The target was a MIF4G domain-containing protein from ticks of the subfamily Rhipicephalinae, and the sequence used may cover only one domain. Its binding site was a mostly helical surface where phenylalanines and leucines lay alongside charged side chains.

Target sequence: MFLDYVLLFCRELFSSRDEILRPSDQPTVRSRRWVAYVSFLAELLDGLSDAQAENIARLSRSGGAYAVKARSMLVLSTLICVSCHTMLQPPSLYNPTEMDCLKTALITAGAALEREAPERLSAVMREIQIALDTQRLPIRSRQVLQELMELKASGWQPSPSEQTYVATGTDR

The starting design was a 71-residue minibinder: MREFVKALKEAFLSKNLASPKEFVKELNKNIKKFDVKNKEKYEEVFKKFISGKISFKEYIRELLKVMFEDA

Predicted complex (target, then binder):
Amino acid sequence: MFLDYVLLFCRELFSSRDEILRPSDQPTVRSRRWVAYVSFLAELLDGLSDAQAENIARLSRSGGAYAVKARSMLVLSTLICVSCHTMLQPPSLYNPTEMDCLKTALITAGAALEREAPERLSAVMREIQIALDTQRLPIRSRQVLQELMELKASGWQPSPSEQTYVATGTDR
Amino acid sequence: MREFVKALKEAFLSKNLASPKEFVKELNKNIKKFDVKNKEKYEEVFKKFISGKISFKEYIRELLKVMFEDA
């Protein structure tokens, strides 16, 4: 299946991330490539999760499609969570571009991760809490991590525009 | 399969994967090389995205629909 090739490529990119996606000596290249990669993973998981919820009745006659979807969800959930772990490590933890990437990824895929991989998501949220409790964080990093804790606590609300307008209780 | 992965790695090293649009362009080239059904539907979705008619999020959802129609 073509999706299996796409996911194999995503795994290869992650495996080679320090050479290709996250070159330490090229911060502009890193911030463009890594962000594009993480965004692609998050949108794939969100789209697969959404298609599963909407199209189960239409896909019920295709047993092969369920198997492809199931293994694809596992691969994507794993890749997203290890990418989050990577961004939560110093020095990425102190980098505002990396924190914005983390925030966007979890806004996009958090609800799908909660449904499909709640244990992996819980591990990521635990890392966020530990960082908030133990690290001297730049203001942007602290803001992003606090917003993510509030989004998790609110059950990954169906996305209000800019995700905080109406929920003053989840703001600041 | 390994030829597909190698070609995408080489494109990525040339910075063709520096944005969602560049990533989609390389995927579409490889759809044409890969023996997939419904190549016309993949091309239709691609053209919508490149012309700005649909967002990246919408492109991914349409792409997945075409993939599962083949199953």

All structures and binding effects described here were computed rather than measured, so however plausible, they remain predictions.

The starting binder met the target through helices 1, 2 and 4. Each round made one or more substitutions in the baseline, meaning the best binder design so far.

Round 1 tried p.Ile31Asn/p.Leu64Arg. Binder Ile31, in helix 2, had rested on target Phe2, and Leu64, in helix 4, on target Leu3, Gly47 and Leu48. My read of the prediction was a large loss in affinity, and the baseline stood. The variant could not be placed reliably on the target. Putting polar and charged groups against a nonpolar surface was probably costly, though neither substitution was tested alone.

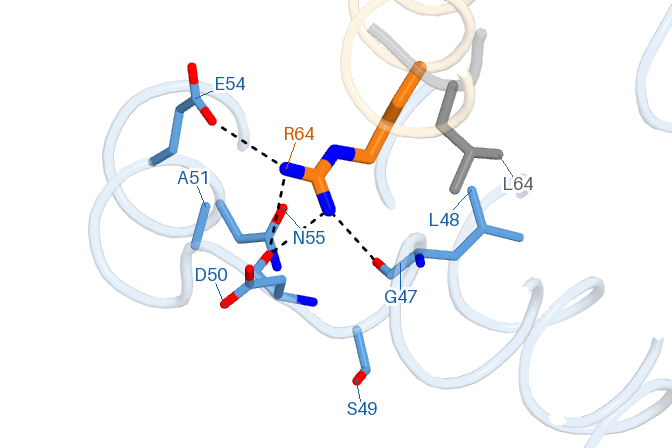
The p.Leu64Arg substitution is shown near target Gly47, Leu48 and Asp50, with the old side chain gray, the new one orange and target residues blue. Here and below, any dashes link polar atoms that lie close in one sampled model; the text counts only contacts that most of the models share.

Round 2 made p.Phe56Tyr in helix 4, where the phenylalanine had touched target Ser39, Phe40 and Glu43. The variant's predicted grip was tighter than before, and it became the baseline. Tyr56 kept the same partners. Tyrosine retains the aromatic ring and adds a hydroxyl, which plausibly suited the neighboring serine and glutamate, although no new hydrogen bond was seen.

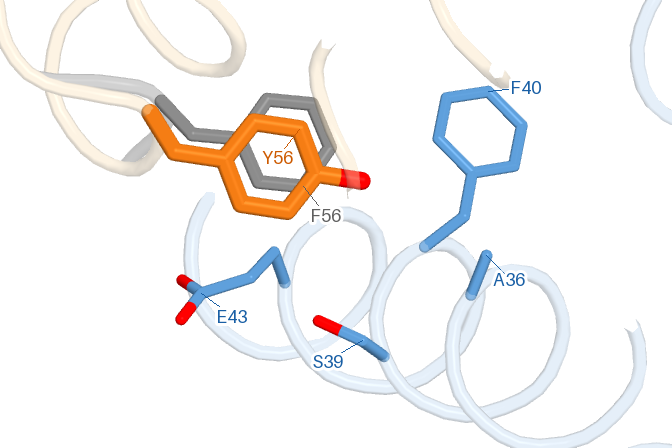
The p.Phe56Tyr substitution is shown beside target Ala36, Ser39, Phe40 and Glu43.

Round 3 introduced p.Arg61Asn/p.Leu64Met, also in helix 4. Binder Arg61 had formed a salt bridge with target Asp46 and touched Gly47, while binder Leu64 lay against target Leu3, Leu44, Gly47 and Leu48. The pair was predicted to make binding much worse and was dropped. Asn61, short and neutral, lost the salt bridge and only grazed target Gly47, which Met64 no longer reached. Lost charge pairing and altered packing may both have contributed.

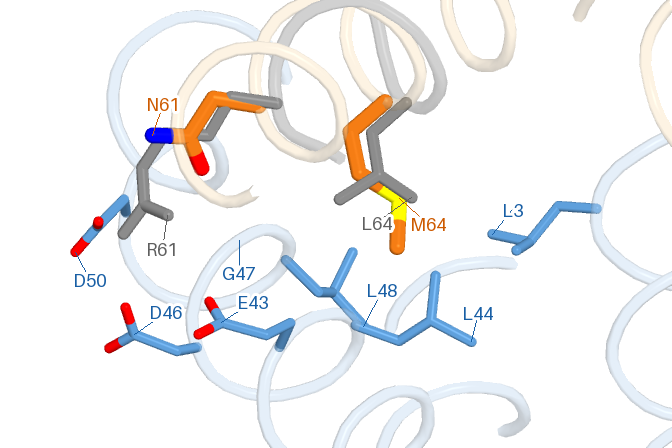
The p.Arg61Asn/p.Leu64Met pair is shown with target Leu3, Leu44, Asp46, Gly47 and Leu48.

Round 4 tested p.Lys9Ile/p.Ala71Leu. Binder Lys9, in helix 1, had touched target Ile20, and the terminal Ala71 had touched target Met1. Computed binding dropped sharply, leaving the baseline unchanged. No dependable bound arrangement emerged, so contacts could not explain the result. One possibility is that isoleucine fitted poorly near target Glu12, the lysine's salt-bridge partner in the starting design.

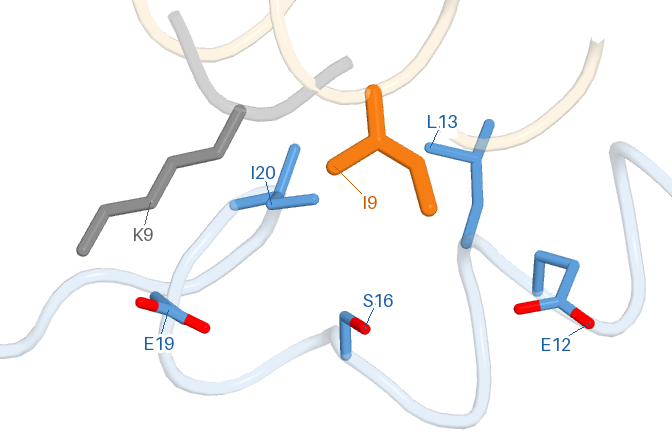
The p.Lys9Ile substitution is shown near target Glu12, Ser16 and Ile20, with the variant overlaid on the earlier design's pose.

Round 5 combined p.Leu27Met/p.Leu64Met. Binder Leu27, in helix 2, had leaned on target Phe40, and Leu64 on target Leu3, Leu44, Gly47 and Leu48. I read the prediction as a probable loss in affinity, and neither was kept. Met27 added target Phe2 to its contacts, but Met64 lost target Leu3. Flexible methionine may have filled these spaces less snugly than branched leucine.

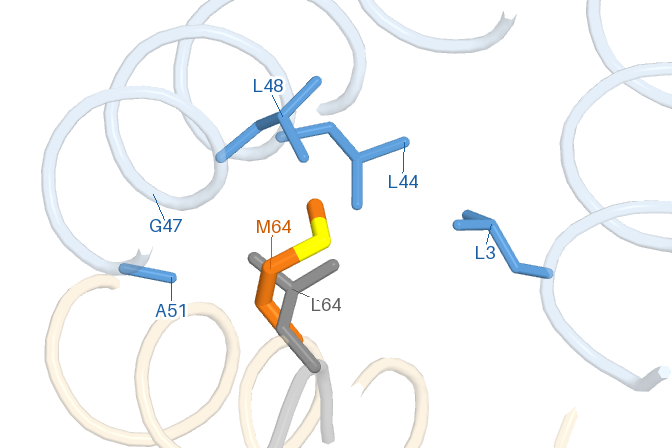
The p.Leu64Met substitution is shown among target Leu3, Leu44, Gly47 and Leu48.

Round 6 made p.Pro20Val in helix 2, where the proline had no consistent target partner. The modelled grip was about as tight as before, so the baseline stayed. Val20 reached target Ala36, but this small nonpolar contact apparently added little.

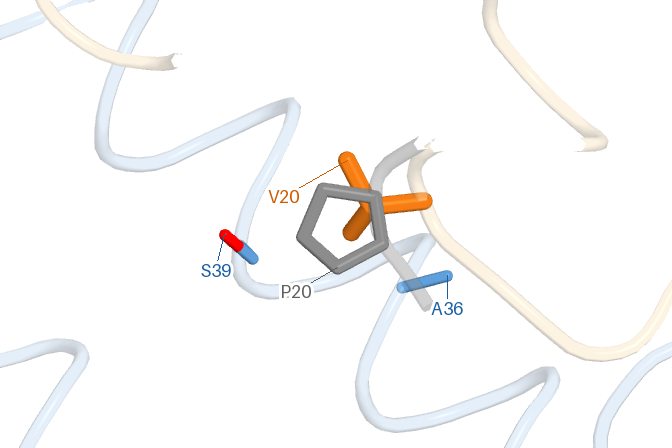
The p.Pro20Val substitution is shown near target Ala36 and Ser39.

Round 7 brought p.Ala18Ser/p.Glu22Asp/p.Ala71Leu. Binder Ala18, in a loop, had touched target Arg32; Glu22, in helix 2, had no regular partner; and Ala71 had touched target Met1. Together they were predicted to make the design bind better, and all entered the baseline. Ser18 and Asp22 behaved like their predecessors. Leu71 kept target Met1 and added Ala65 and Val68, while binder Phe68 gained target Ile56 and Val68. Fuller hydrophobic packing at the binder's end was a plausible cause, though the leucine's share was not isolated.

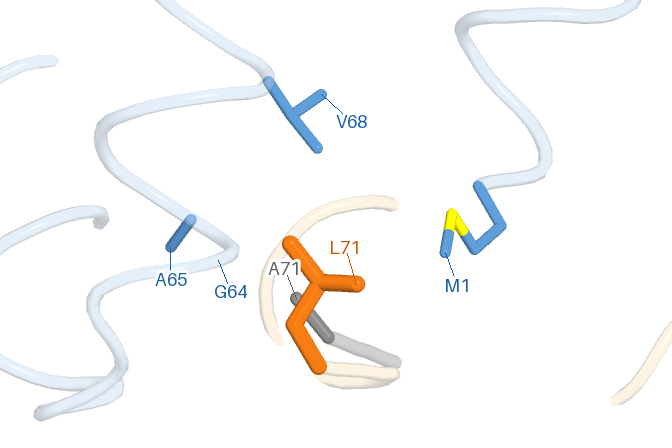
The p.Ala71Leu substitution is shown with target Met1, Gly64, Ala65 and Val68.

Round 8 tried p.Lys29Glu/p.Phe34His, at helix 2 positions that held no lasting target contact in this baseline. Predicted binding stayed roughly level, and the pair was left behind. Neither new side chain engaged the target, which probably explained the indifference, although binder Lys9 gained a hydrogen bond to target Ser16.

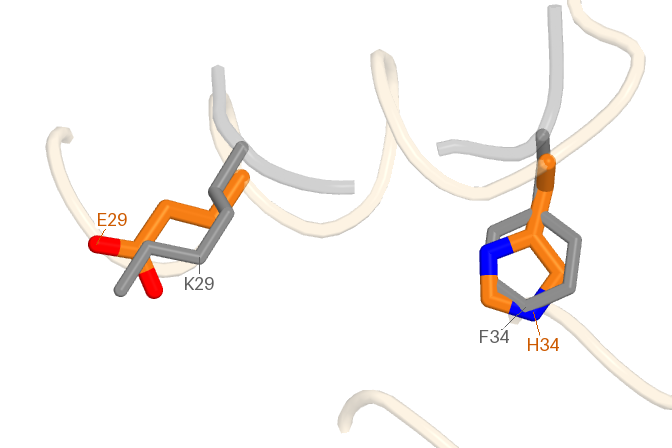
The p.Lys29Glu/p.Phe34His pair is shown with no target residue close enough to draw.

Round 9 tested p.Asn30Gln/p.Glu40Asp, in helices 2 and 3, where neither original residue had consistently met the target. My read of the computation was a probable gain in affinity, and this became the baseline. Gln30 and Asp40 also lacked regular partners, so the contacts did not explain the gain.

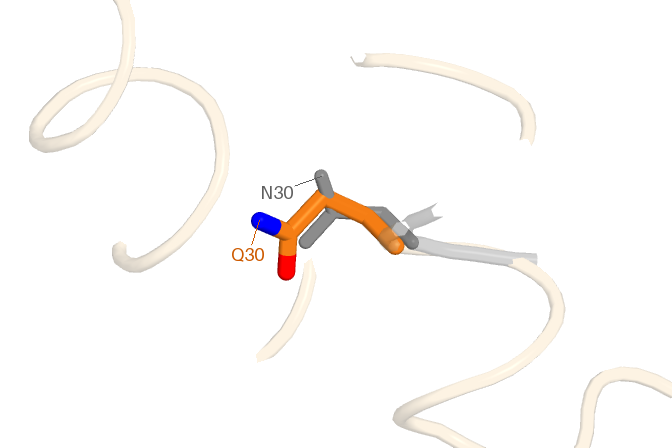
The p.Asn30Gln substitution is shown with no target residue in drawing range.

Round 10 introduced p.Phe12Tyr/p.Lys57Gln/p.Met67Phe. Binder Phe12, in helix 1, had nestled among target Phe9, Leu13, Ile20 and Leu21. In helix 4, Lys57 had formed salt bridges with target Glu43 and Asp46, and Met67 had touched target Phe2, Leu3 and Val6. The predicted grip was looser, and the baseline held.

Tyr12 added packing and a backbone hydrogen bond with target Arg33, and Phe67 kept the methionine's partners. Gln57 traded the salt bridges for a hydrogen bond to target Asp46, while binder Tyr56 lost target Phe40 and binder Leu64 lost target Leu3. These losses along helix 4 may have outweighed the additions.

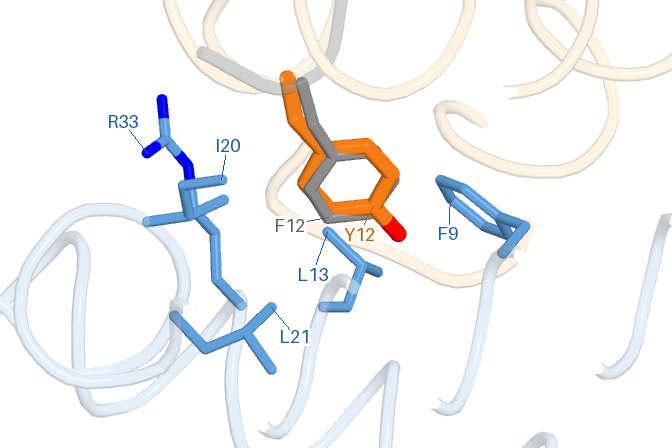
The p.Phe12Tyr substitution is shown among target Phe9, Leu13, Ile20, Leu21 and Arg33.

Round 11 made p.Met1Trp/p.Phe23Tyr. The binder's Met1 had lain on target Phe2 and Tyr5, and its Phe23, in helix 2, on target Phe9 and Phe40. The pair was expected to make binding far worse and was discarded. Trp1 kept the same partners. Tyr23 left target Phe9 for Ala36 and Tyr37, hydrogen bonding to the latter's backbone, and binder Phe12 lost target Ile20 and Leu21. Accommodating a hydroxyl in this hydrophobic cluster may have disturbed it, though the bulky tryptophan could also have mattered.

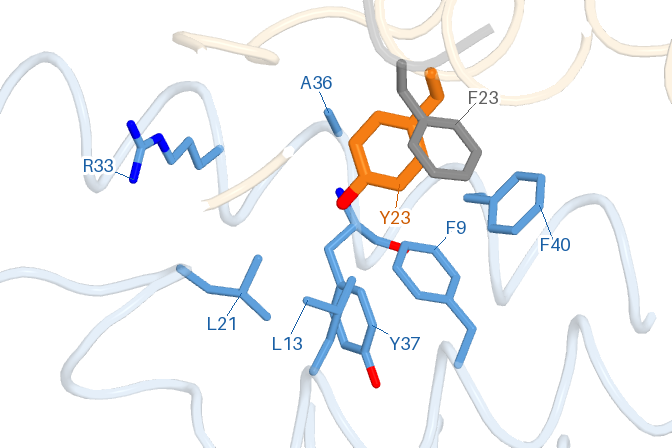
The p.Phe23Tyr substitution is shown with target Phe9, Ala36, Tyr37 and Phe40.

Round 12 combined p.Phe12Leu/p.Tyr56Phe. Binder Phe12 had contacted target Phe9, Leu13, Ile20 and Leu21, and binder Tyr56 had contacted target Ser39, Phe40 and Glu43. Modelled binding fell steeply, so the baseline remained. The smaller Leu12 no longer reached target Ile20 or Leu21, and Phe56 lost target Ser39. An underfilled hydrophobic patch and the reversal of round 2 probably both counted.

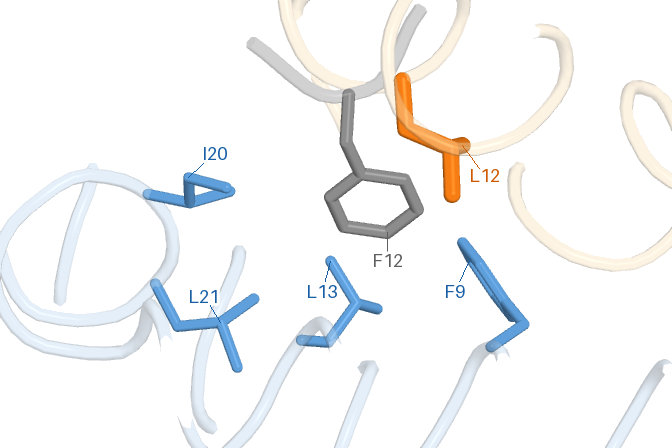
The p.Phe12Leu substitution is shown beside target Phe9, Leu13, Ile20 and Leu21.

Round 13 tried p.Leu13Ile/p.Asn16Ile. The binder's Leu13, in helix 1, had touched target Glu19 and Ile20, and its loop residue Asn16 had brushed target Val29 and Arg33. I took the prediction as a probable loss in affinity, and neither was retained. Ile13 made a backbone hydrogen bond to target Arg33 but lost Glu19, while binder Ile16 still only skimmed the surface. Isoleucine branches close to the backbone and may have suited the helix less well than leucine.

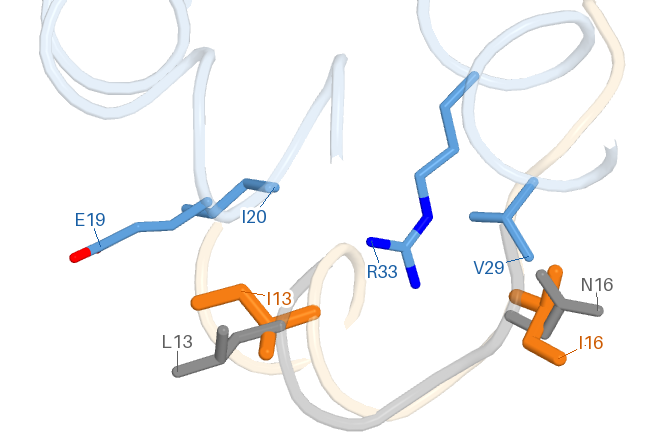
The p.Leu13Ile/p.Asn16Ile pair is shown with target Glu19, Ile20, Val29 and Arg33.

Round 14 tested p.Gln30Arg/p.Tyr56Phe. Binder Gln30 had no regular partner, whereas Tyr56 had met target Ser39, Phe40 and Glu43. The computed grip was much looser, and the baseline stood. Arg30 found no partner and Phe56 kept the tyrosine's, though contacts shifted around helix 1. Losing the hydroxyl probably hurt, given round 2, but local contacts did not explain the size of the drop, and the arginine may have contributed.

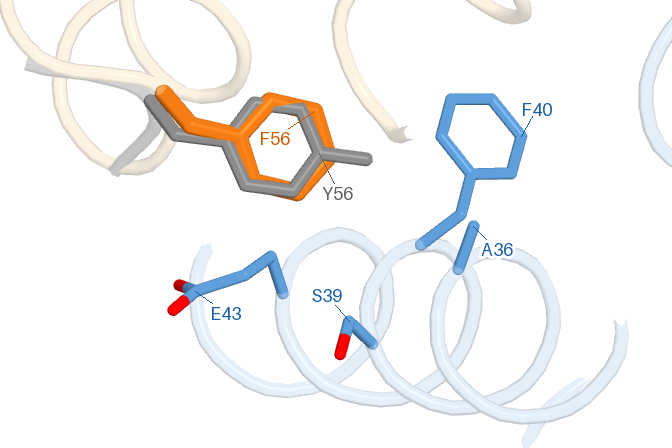
The p.Tyr56Phe substitution is shown near target Ala36, Ser39, Phe40 and Glu43.

Round 15 made p.Glu58Gln, at a helix 4 position with no persistent target contact. The variant was predicted to bind much the same and was not adopted. Gln58 also stayed out of the interface, suggesting that this charge mattered little.

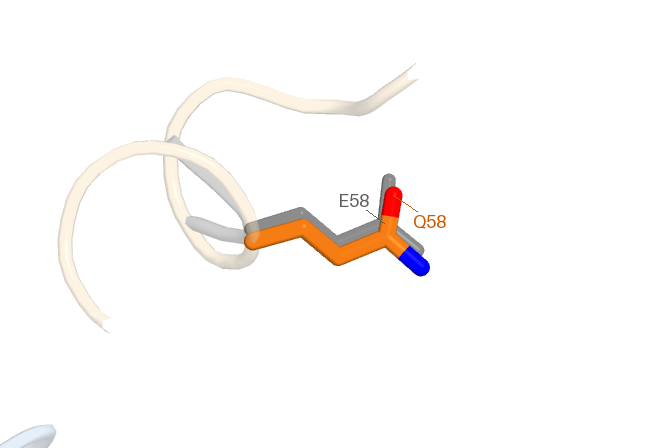
The p.Glu58Gln substitution is shown with no target residue near enough to include.

Round 16 introduced p.Pro20Val/p.Val24Ala in helix 2. Binder Pro20 had grazed target Ala36, and Val24 had no consistent partner. Predicted binding rose, and the pair joined the baseline. Val20 lightly brushed target Ala36 and Ser39, while binder Ala24 remained unengaged. Binder Lys9 gained a hydrogen bond to the backbone of target Glu12, and binder Phe12 gained target Arg33 and Tyr37 but lost Leu21. Since p.Pro20Val alone had been neutral on an earlier baseline, the combination may have let the helices settle differently.

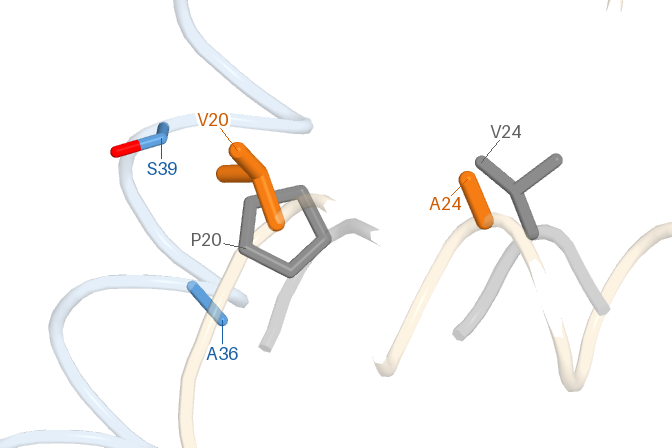
The p.Pro20Val/p.Val24Ala pair is shown near target Ala36 and Ser39.

Round 17 tried p.Lys9His/p.Ile31Ala. Binder Lys9 had touched target Phe9, formed a salt bridge with Glu12, and hydrogen bonded to Ser16 and the Glu12 backbone. Binder Ile31 had rested on target Phe2. My read of the prediction was a probable loss in affinity, so the baseline stayed. His9 kept the bond to target Ser16 but lost the salt bridge, and Ala31 scarcely reached target Phe2. Histidine's usual lack of charge and alanine's small size were both plausible causes.

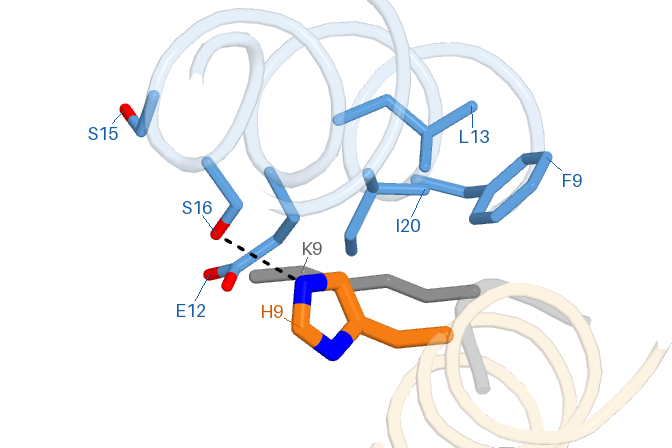
The p.Lys9His substitution is shown with target Phe9, Glu12, Ser16 and Ile20.

The best design overall came from round 16 and was predicted to bind far better than the start. It carried p.Ala18Ser/p.Pro20Val/p.Glu22Asp/p.Val24Ala/p.Asn30Gln/p.Glu40Asp/p.Phe56Tyr/p.Ala71Leu.

Final sequence: MREFVKALKEAFLSKNLSSVKDFAKELNKQIKKFDVKNKDKYEEVFKKFISGKISYKEYIRELLKVMFEDL

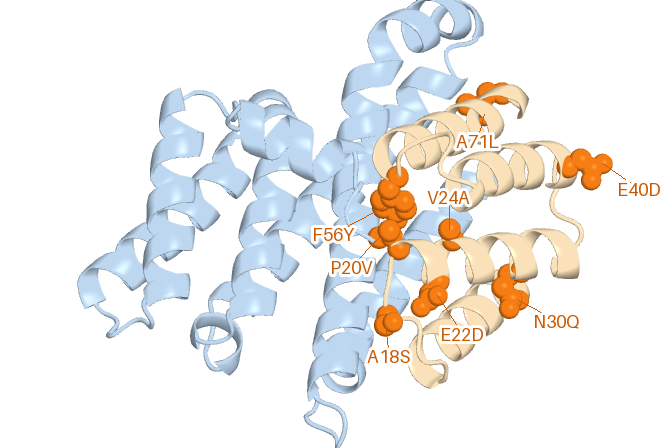
The whole final complex is shown with the target pale blue, the binder pale orange and side chains that differ from the start as orange spheres.

For this target, the predictions favored a broad hydrophobic face supported by salt bridges. Binder Phe12 and Phe23 covered the patch around target Phe9, binder Ile31 and Met67 met target Phe2, and binder Ile60, Leu64 and Phe68 spanned target Leu3, Leu44 and Leu48. Binder Leu71 extended that face to target Ala65 and Val68. Positive side chains were favored opposite acids: binder Lys9 against target Glu12, and binder Lys57 and Arg61 along target Glu43, Asp46 and Asp50. The clearest single preference was tyrosine over phenylalanine at binder position 56.

The predictions disfavored variants that neutralized those positive charges, shrank Ile31, replaced Leu64 with methionine or arginine, or altered Phe12, Leu13 or Phe23 in the binder. Each of these warnings came from combined substitutions, so they are less certain for any one position.